Scientist: The target is a rhodanese-related sulfurtransferase from Bradyrhizobium sp. STM 3843.

Target sequence: MSDTKEAAIRDGSEQQMDHLTWLTRWYASQCNGSWEHQNGVKLDTLDNPGWILTINLEETDLENRQFEPQRNGTKSQAYDPTKVTSWWICRVEKKKFIAACGPSDLPEIVSIFRNWVDQANREKSTRDAD

Starting minibinder: NLKTVEELEQEAIEFLGEKGDDEGWREWIRHFLRNGGSLKDANFAQLNEEEQEKMKELHEQAKEWLASQ

Computed backbone of the complex, before any changes:
């Protein structure tokens, strides 16, 4: 598991895992009988339209990890459904991952969180190998 | 003394910095303060926590002023 197989030669299940299944597994991996009573994943819809995703990071490996804010197409969003565009913003604030996006962009914000987690795991593996 | 909704709008414009210089964001500010302040709004969702708390505070004041008219 700690070899570079997952980085260089992707595991078939890892390579084929859709972002939603990955997120459910990440959430399950945080549950320990305590964390999930105060923490979790919230997903809701936005009026313009869009999605908002909030993930608690307290008491996870990500709690103090830096996150470079991710932005695409983030200008004021009109209340005109005929002007639906692709957009997202992802940030970490007060130990929460907070992401919002357009109605078709939910997979993108989940993938941004997933990539951040995967990067943290790769860095941990590299430090342990040294 | 209650601040008018126009005074509250100007306070929001100044607080939001570069966003407050943008006409689209100014149109959103006017809508947010006058029309119920939806927290499920995509523009609200783009704000950080400090900005969100400020907008909620201004919206409550705007409601008071509008109710007094």
């Amino acid at each position: 598991m700690s070899d570079t197989k997952e980085a260089a030669i992707r595991d078939g299940s890892e390579q084929q895992m859709d972002h939603l299944t990955w997120l459910t597994r990440w959430y399950a991996s945080q549950c320990n009988g305590s964390w999930e009573h105060q923490n979790g994943v919230k997903l809701d819809t936005l009026d313009n339209p869009g999605w908002i995703l909030t993930i608690n990071l307290e008491e996870t490996d990500l709690e103090n990890r830096q996150f470079e804010p991710q932005r695409n197409g983030t200008k004021s969003q009109a209340y005109d459904p005929t002007k639906v565009t692709s957009w997202w913003i992802c940030r970490v604030e007060k130990k929460k991952f907070i992401a919002a996006c357009g109605p078709s962009d939910l997979p993108e914000i989940v993938s941004i969180f997933r990539n951040w987690v995967d990067q943290a795991n790769r860095e941990k593996s590299t430090r342990d190998a040294d | 003394n209650l601040k008018t909704v126009e005074e509250l709008e100007q306070e929001a414009i100044e607080f939001l910095g570069e966003k407050g210089d943008d006409e689209g964001w100014r149109e959103w500010i006017r809508h947010f303060l006058r029309n119920g302040g939806s927290l499920k709004d995509a523009n609200f969702a783009q704000l950080n926590e400090e900005e969100q708390e400020k907008m909620k505070e201004l919206h409550e004041q705007a409601k008071e002023w509008l109710a007094s008219q």

All structures and effects on binding here are computed, so they are plausible estimates rather than measurements.

What does K40→E/L47→A/Q52→L do to the binder?

Colleague: It ranks far lower, so the starting design remains the baseline. Binder K40, in a loop, forms a salt bridge with target D44 and a backbone hydrogen bond with target D47. Glutamate would plausibly repel both acids, but the variant cannot be placed reliably, and the other substitutions, both near target R91, may contribute.

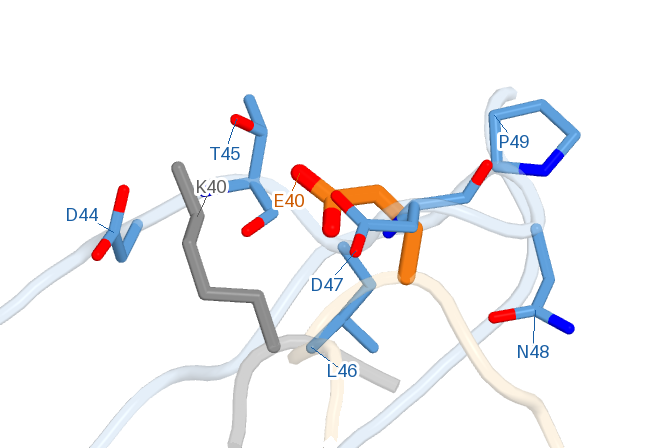
K40→E on the earlier pose near target D44 and D47, with the old side chain gray, the new one orange and target residues blue. Only one of the repeated predictions is pictured each time, with dashes for its possible hydrogen bonds; the discussion ignores those that don't recur across predictions.

Scientist: What about A45→G alone, in helix 3?

Colleague: It is predicted to bind much more weakly. The alanine rests against target L46, while the glycine variant has no dependable pose. Losing the methyl group may both remove a hydrophobic contact and loosen the helix.

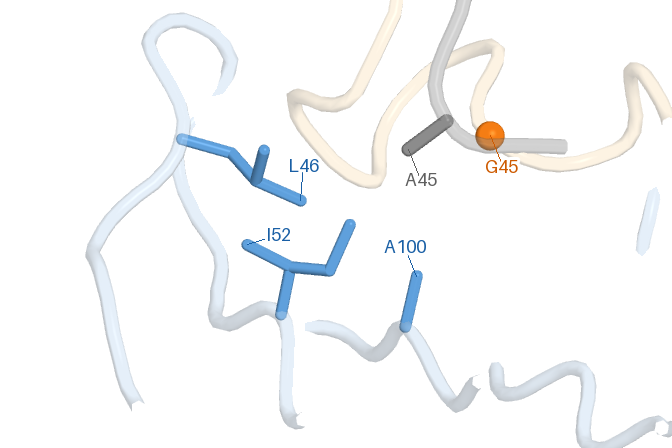
A45→G on the earlier pose, with target L46, I52 and A100.

Scientist: And A42→Q/Q46→E/E49→R?

Colleague: That is predicted to be strongly deleterious. In the baseline, binder A42 nestles against target N48, Q77 and W87, binder Q46 hydrogen-bonds to the backbone of target K75, and binder E49 pairs with target K94. Crowding at 42 or charge reversal at 49 could be responsible, but the variant's placement is too uncertain to tell.

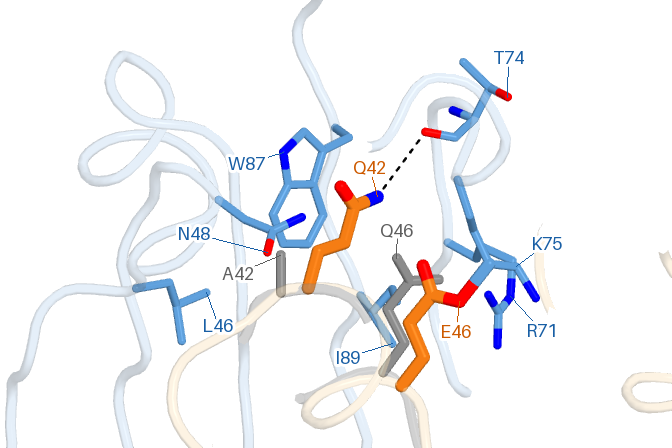
A42→Q/Q46→E, with target N48, K75 and W87.

Scientist: How does W28→I/L47→D fare?

Colleague: It ranks far lower. Binder W28, in helix 2, only grazes target Y79, and the backbone of binder L47 hydrogen-bonds to target R91. No reliable complex emerges afterward. Those side chains may support the binder's own shape, though the contacts don't establish that.

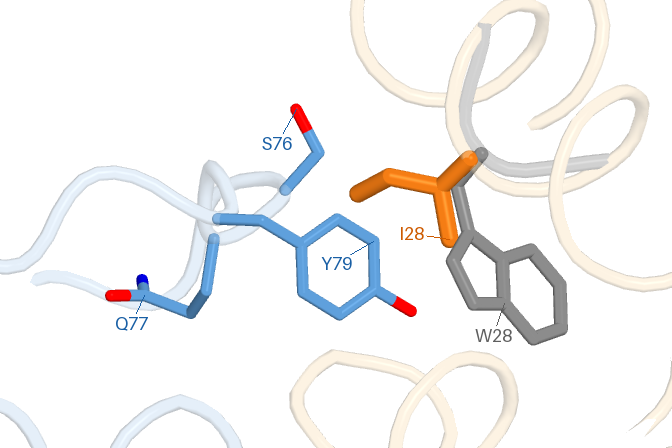
W28→I on the earlier pose, with target S76, Q77 and Y79.

Scientist: What happens with K19→F/N48→T?

Colleague: The modelled interaction gets stronger, and this becomes the baseline. Binder K19, in helix 1, has no lasting contact, whereas phenylalanine lies against target R71, a pairing that suits an aromatic ring. Binder loop position 48 skims target R91 and E93 either way. Elsewhere, binder D41 trades target Y79 for target N48. Neither substitution can be credited alone.

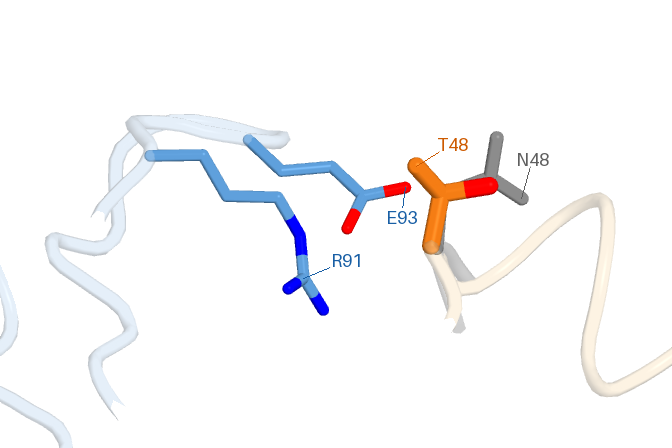
Binder N48→T, with target R91 and E93.

Scientist: From there, what does F19→D/Q46→Y do?

Colleague: It is predicted to bind more weakly. Aspartate gives up the ring's contact with target R71. Binder Q46 touches target W87 and I89 in this baseline, and tyrosine keeps only I89. The binder also shifts, with its W25 leaving target T74 and S76, so several losses could contribute.

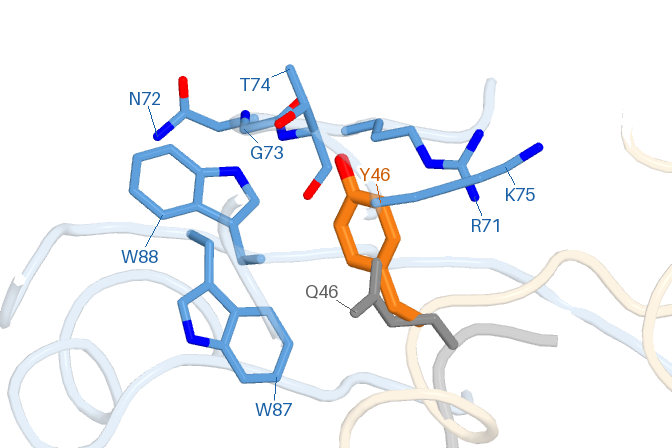
Q46→Y, with target R71, K75 and W87.

Scientist: And Q46→L by itself?

Colleague: That is predicted to bind more tightly and is carried forward. The pose shifts, and this helix 3 leucine settles against target strand residues I89, I98, A99 and A100, with a backbone hydrogen bond to target R91. That hydrophobic patch probably suits leucine better than a polar amide. Binder K40 also gains a hydrogen bond to the backbone of target T45, although contacts with target T74 and S76 are lost.

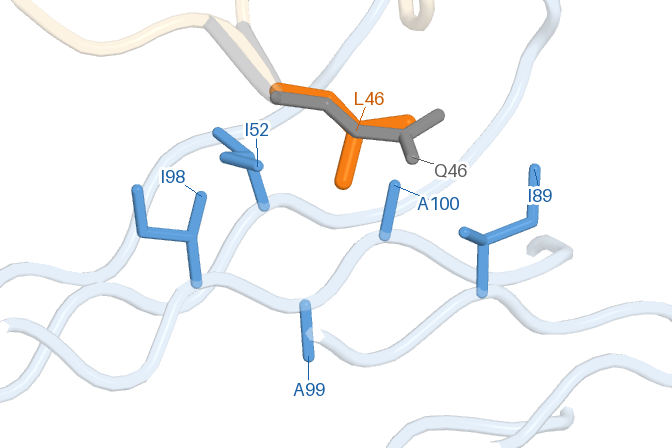
Q46→L, with the old binder laid onto the new pose beside target I89, I98, A99 and A100.

Scientist: The next round is K40→F/L47→Y/T48→Y.

Colleague: The modelled interaction gets much weaker. All three are loop positions. Phenylalanine cannot replace the lysine's salt bridge to target D44, and tyrosine may be too bulky where binder T48 meets target E93 and K94. Without a trustworthy pose, both explanations remain inferences.

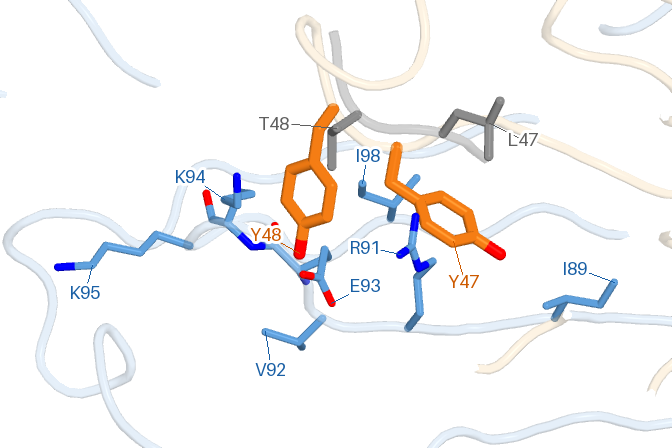
L47→Y/T48→Y on the earlier pose, with target R91, E93 and K94.

Scientist: What about L46→K in the binder?

Colleague: It ranks lower, so leucine stays. In a shifted pose, the lysine lies against target T74 and W87, away from the hydrophobic patch, presumably because burying a charge there is costly. A new salt bridge between binder E18 and target K75 apparently does not compensate.

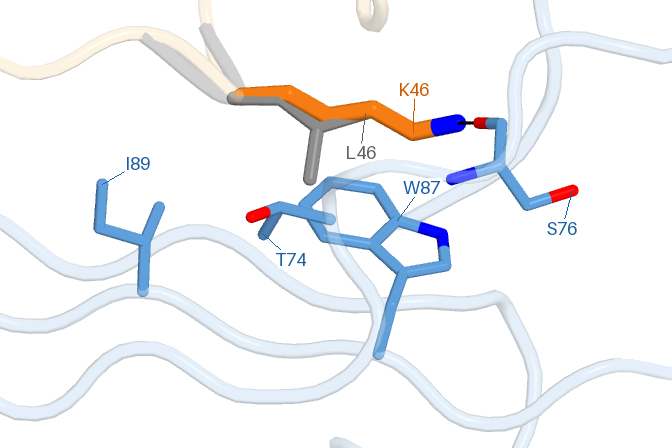
L46→K, with the old binder laid onto the new pose beside target T74 and W87.

Scientist: How does K40→R compare with the baseline?

Colleague: It is predicted to be strongly deleterious. Yet arginine keeps the lysine's contacts with target D44, T45 and D47, and adds a salt bridge to D47. The contacts don't explain the result, but positive charge alone is evidently not enough here.

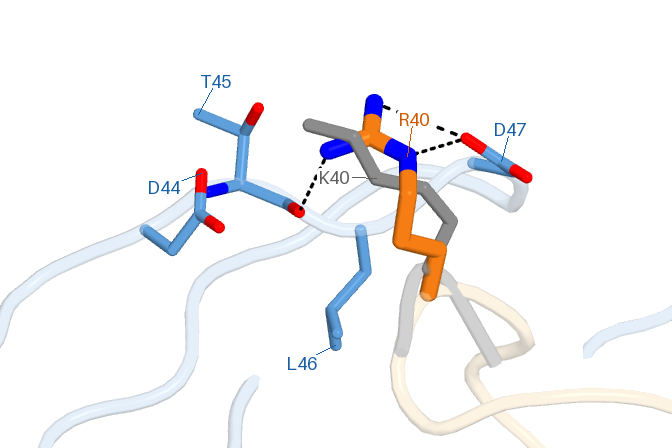
K40→R, with target D44, T45 and D47.

Scientist: And E49→D, in helix 4?

Colleague: It ranks far lower. The glutamate only brushes target K96, while the shorter aspartate forms a salt bridge with it, so the contacts offer no explanation. Aspartate is generally less favorable in helices, which might matter.

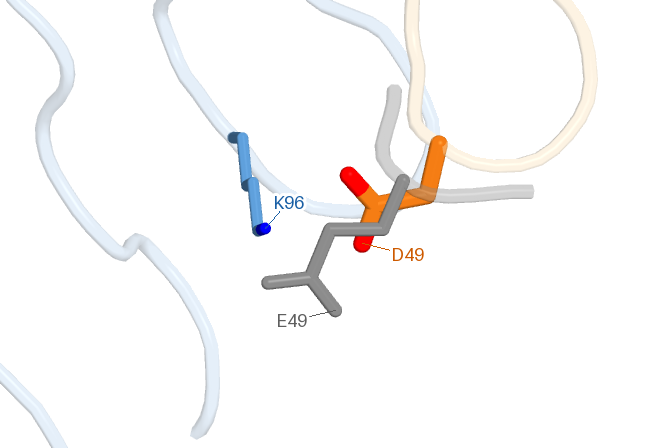
E49→D, with target K96.

Scientist: What comes of D41→P/L46→V?

Colleague: The pair is predicted to bind much more weakly. The binder adopts a different pose, in which valine touches target L46, I52 and A100 but misses I89, I98 and A99. Proline loses the aspartate's faint contacts with target L46 and N48, and may constrain the loop beside binder K40. Either substitution could be responsible.

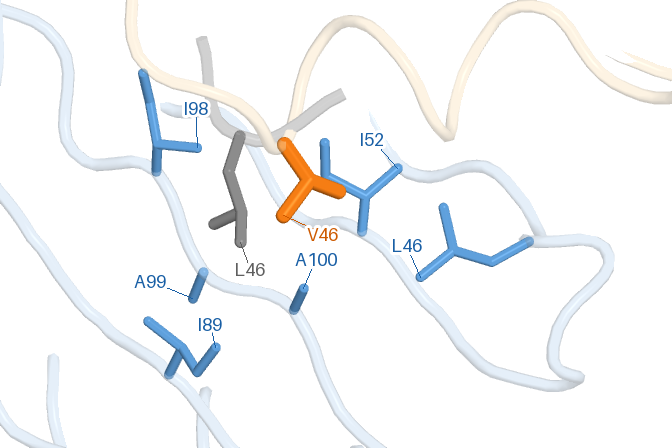
Binder L46→V, with target L46, I52, I89 and A100.

Scientist: And A42→L/L46→M?

Colleague: The modelled interaction becomes far weaker, with no dependable placement. Binder A42 sits against target K75 while its backbone hydrogen-bonds to target N48. Both variants that enlarge it fare badly, suggesting limited room, but neither isolates it. Methionine might also fit the hydrophobic patch less well.

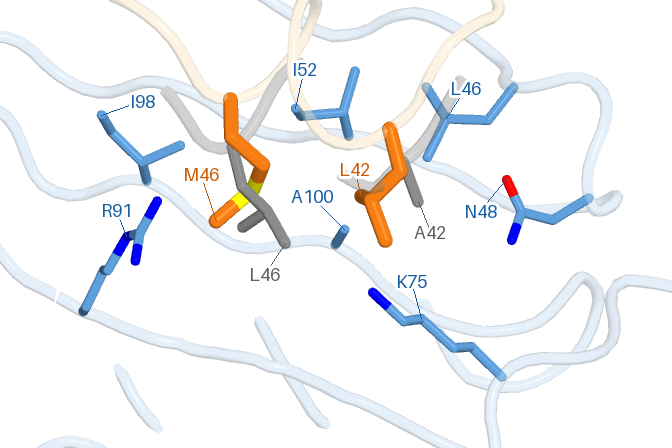
A42→L/L46→M, with target N48, K75, I98 and A100.

Scientist: What does A45→N do?

Colleague: It ranks far below the baseline. The alanine touches target I52, whereas asparagine meets target L46 in a shifted pose, and binder K40 loses its hydrogen bond to target T45. Together with the glycine result, this suggests the site favors a small, nonpolar side chain that supports the helix.

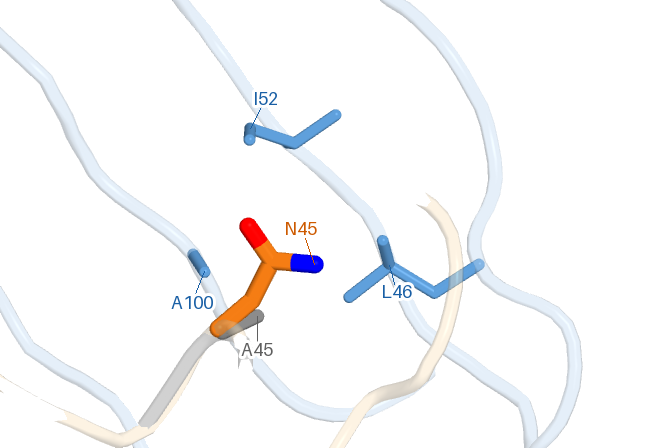
A45→N, with the old binder laid onto the new pose beside target L46, I52 and A100.

Scientist: How about E18→F/G20→A, in helix 1?

Colleague: That is predicted to be beneficial, and both are kept. Binder E18 only grazes target P69, and neither new residue holds a steady target contact in this round. Elsewhere, binder S38 and D41 gain hydrogen bonds to target D47 and N48 respectively, though D41 also nears the like charge of D47. The benefit may be indirect, perhaps through a steadier helix.

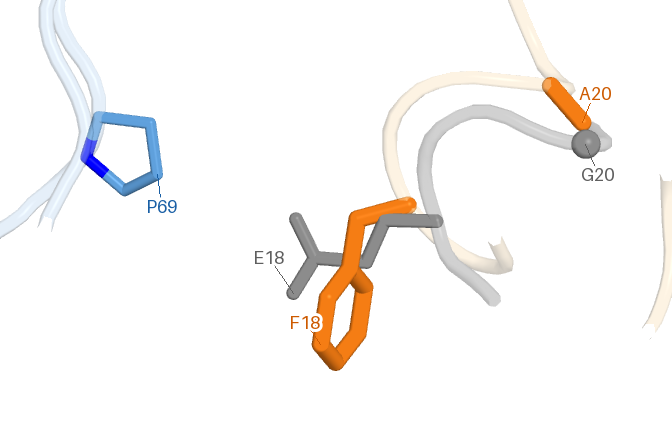
E18→F/G20→A, with target P69.

Scientist: What happens with W25→F/N43→Y/W65→Y?

Colleague: It ranks higher and becomes the baseline. In helix 3, binder N43 hydrogen-bonds to target K75, while tyrosine lies against both K75 and I89, plausibly matching its ring to their nonpolar surfaces. Binder position 25 loses a marginal contact with target I89, and position 65 has no persistent contact before or after. Y43 is the most visible change, but this round doesn't isolate it.

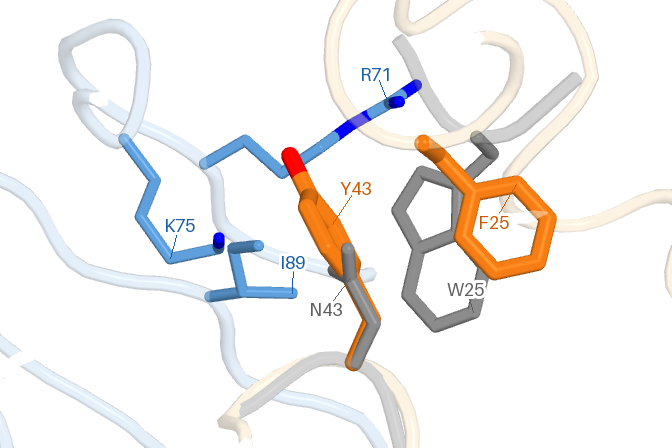
W25→F/N43→Y, with target R71, K75 and I89.

Scientist: And E27→R/L46→F/L47→Y?

Colleague: It is predicted to bind far more weakly. Phenylalanine contacts target I89, R91 and I98 but loses A99 and A100, and binder A45 leaves target I52. The new tyrosine leans on target R91, and the arginine hardly reaches target S76. A ring at 46 may fit the patch poorly, though the other substitutions could contribute.

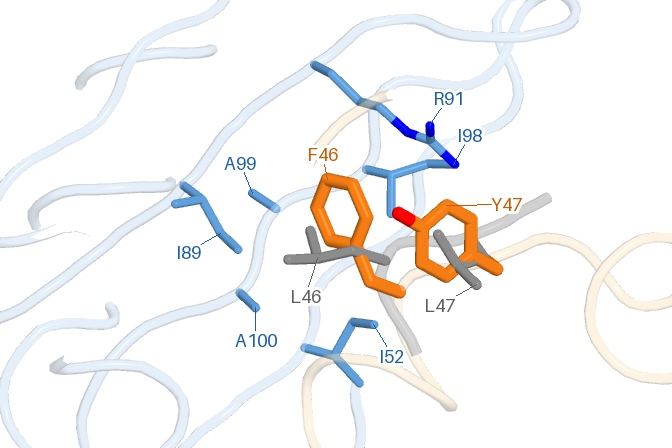
L46→F/L47→Y, with target I89, R91, I98 and A100.

Scientist: Which design is best overall?

Colleague: The one carrying E18→F/K19→F/G20→A/W25→F/N43→Y/Q46→L/N48→T/W65→Y. It ranks far above the start, and its interface is predicted with confidence.

Its sequence is: NLKTVEELEQEAIEFLGFFADDEGFREWIRHFLRNGGSLKDAYFALLTEEEQEKMKELHEQAKEYLASQ

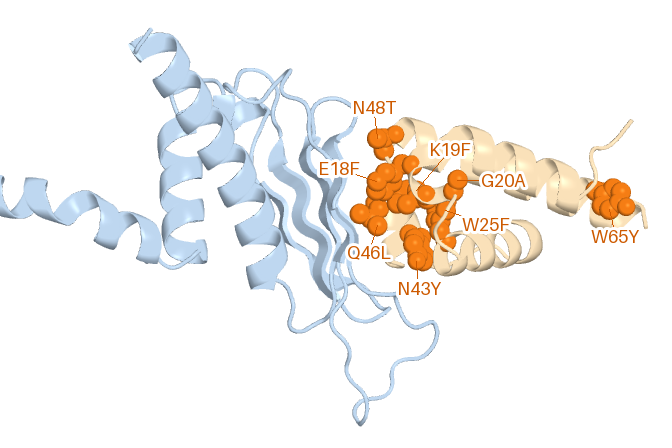
The final complex, with the target pale blue, the binder pale orange and side chains that differ from the start as orange spheres.

Scientist: So what does this target want from a binder?

Colleague: The predictions favor an interface centered on helix 3 and the loop before it. At binder position 46 they favor leucine, against target I89, I98, A99 and A100. At 45 they favor alanine, beside target I52, and at 40 lysine, engaging target D44, T45 and D47. Single substitutions support each of these preferences.

With less certainty, they favor a small residue at binder position 42 and aromatic rings at 43 and 19. In the final model, binder F18 and F19 both rest against target R91, and F18 also reaches target P69. Around them, binder D21, D41, E50 and E51 pair with target R71, K75, K94 and R91 respectively, although those salt bridges are not tested individually.

The predictions disfavor glutamine or lysine at binder position 46, glycine or asparagine at 45, aspartate at 49, and even arginine at 40. Combinations that enlarge A42 or replace L47 also rank far lower. An extra salt bridge is not enough reason to keep a substitution, since close hydrophobic fit appears to be the better guide on this surface.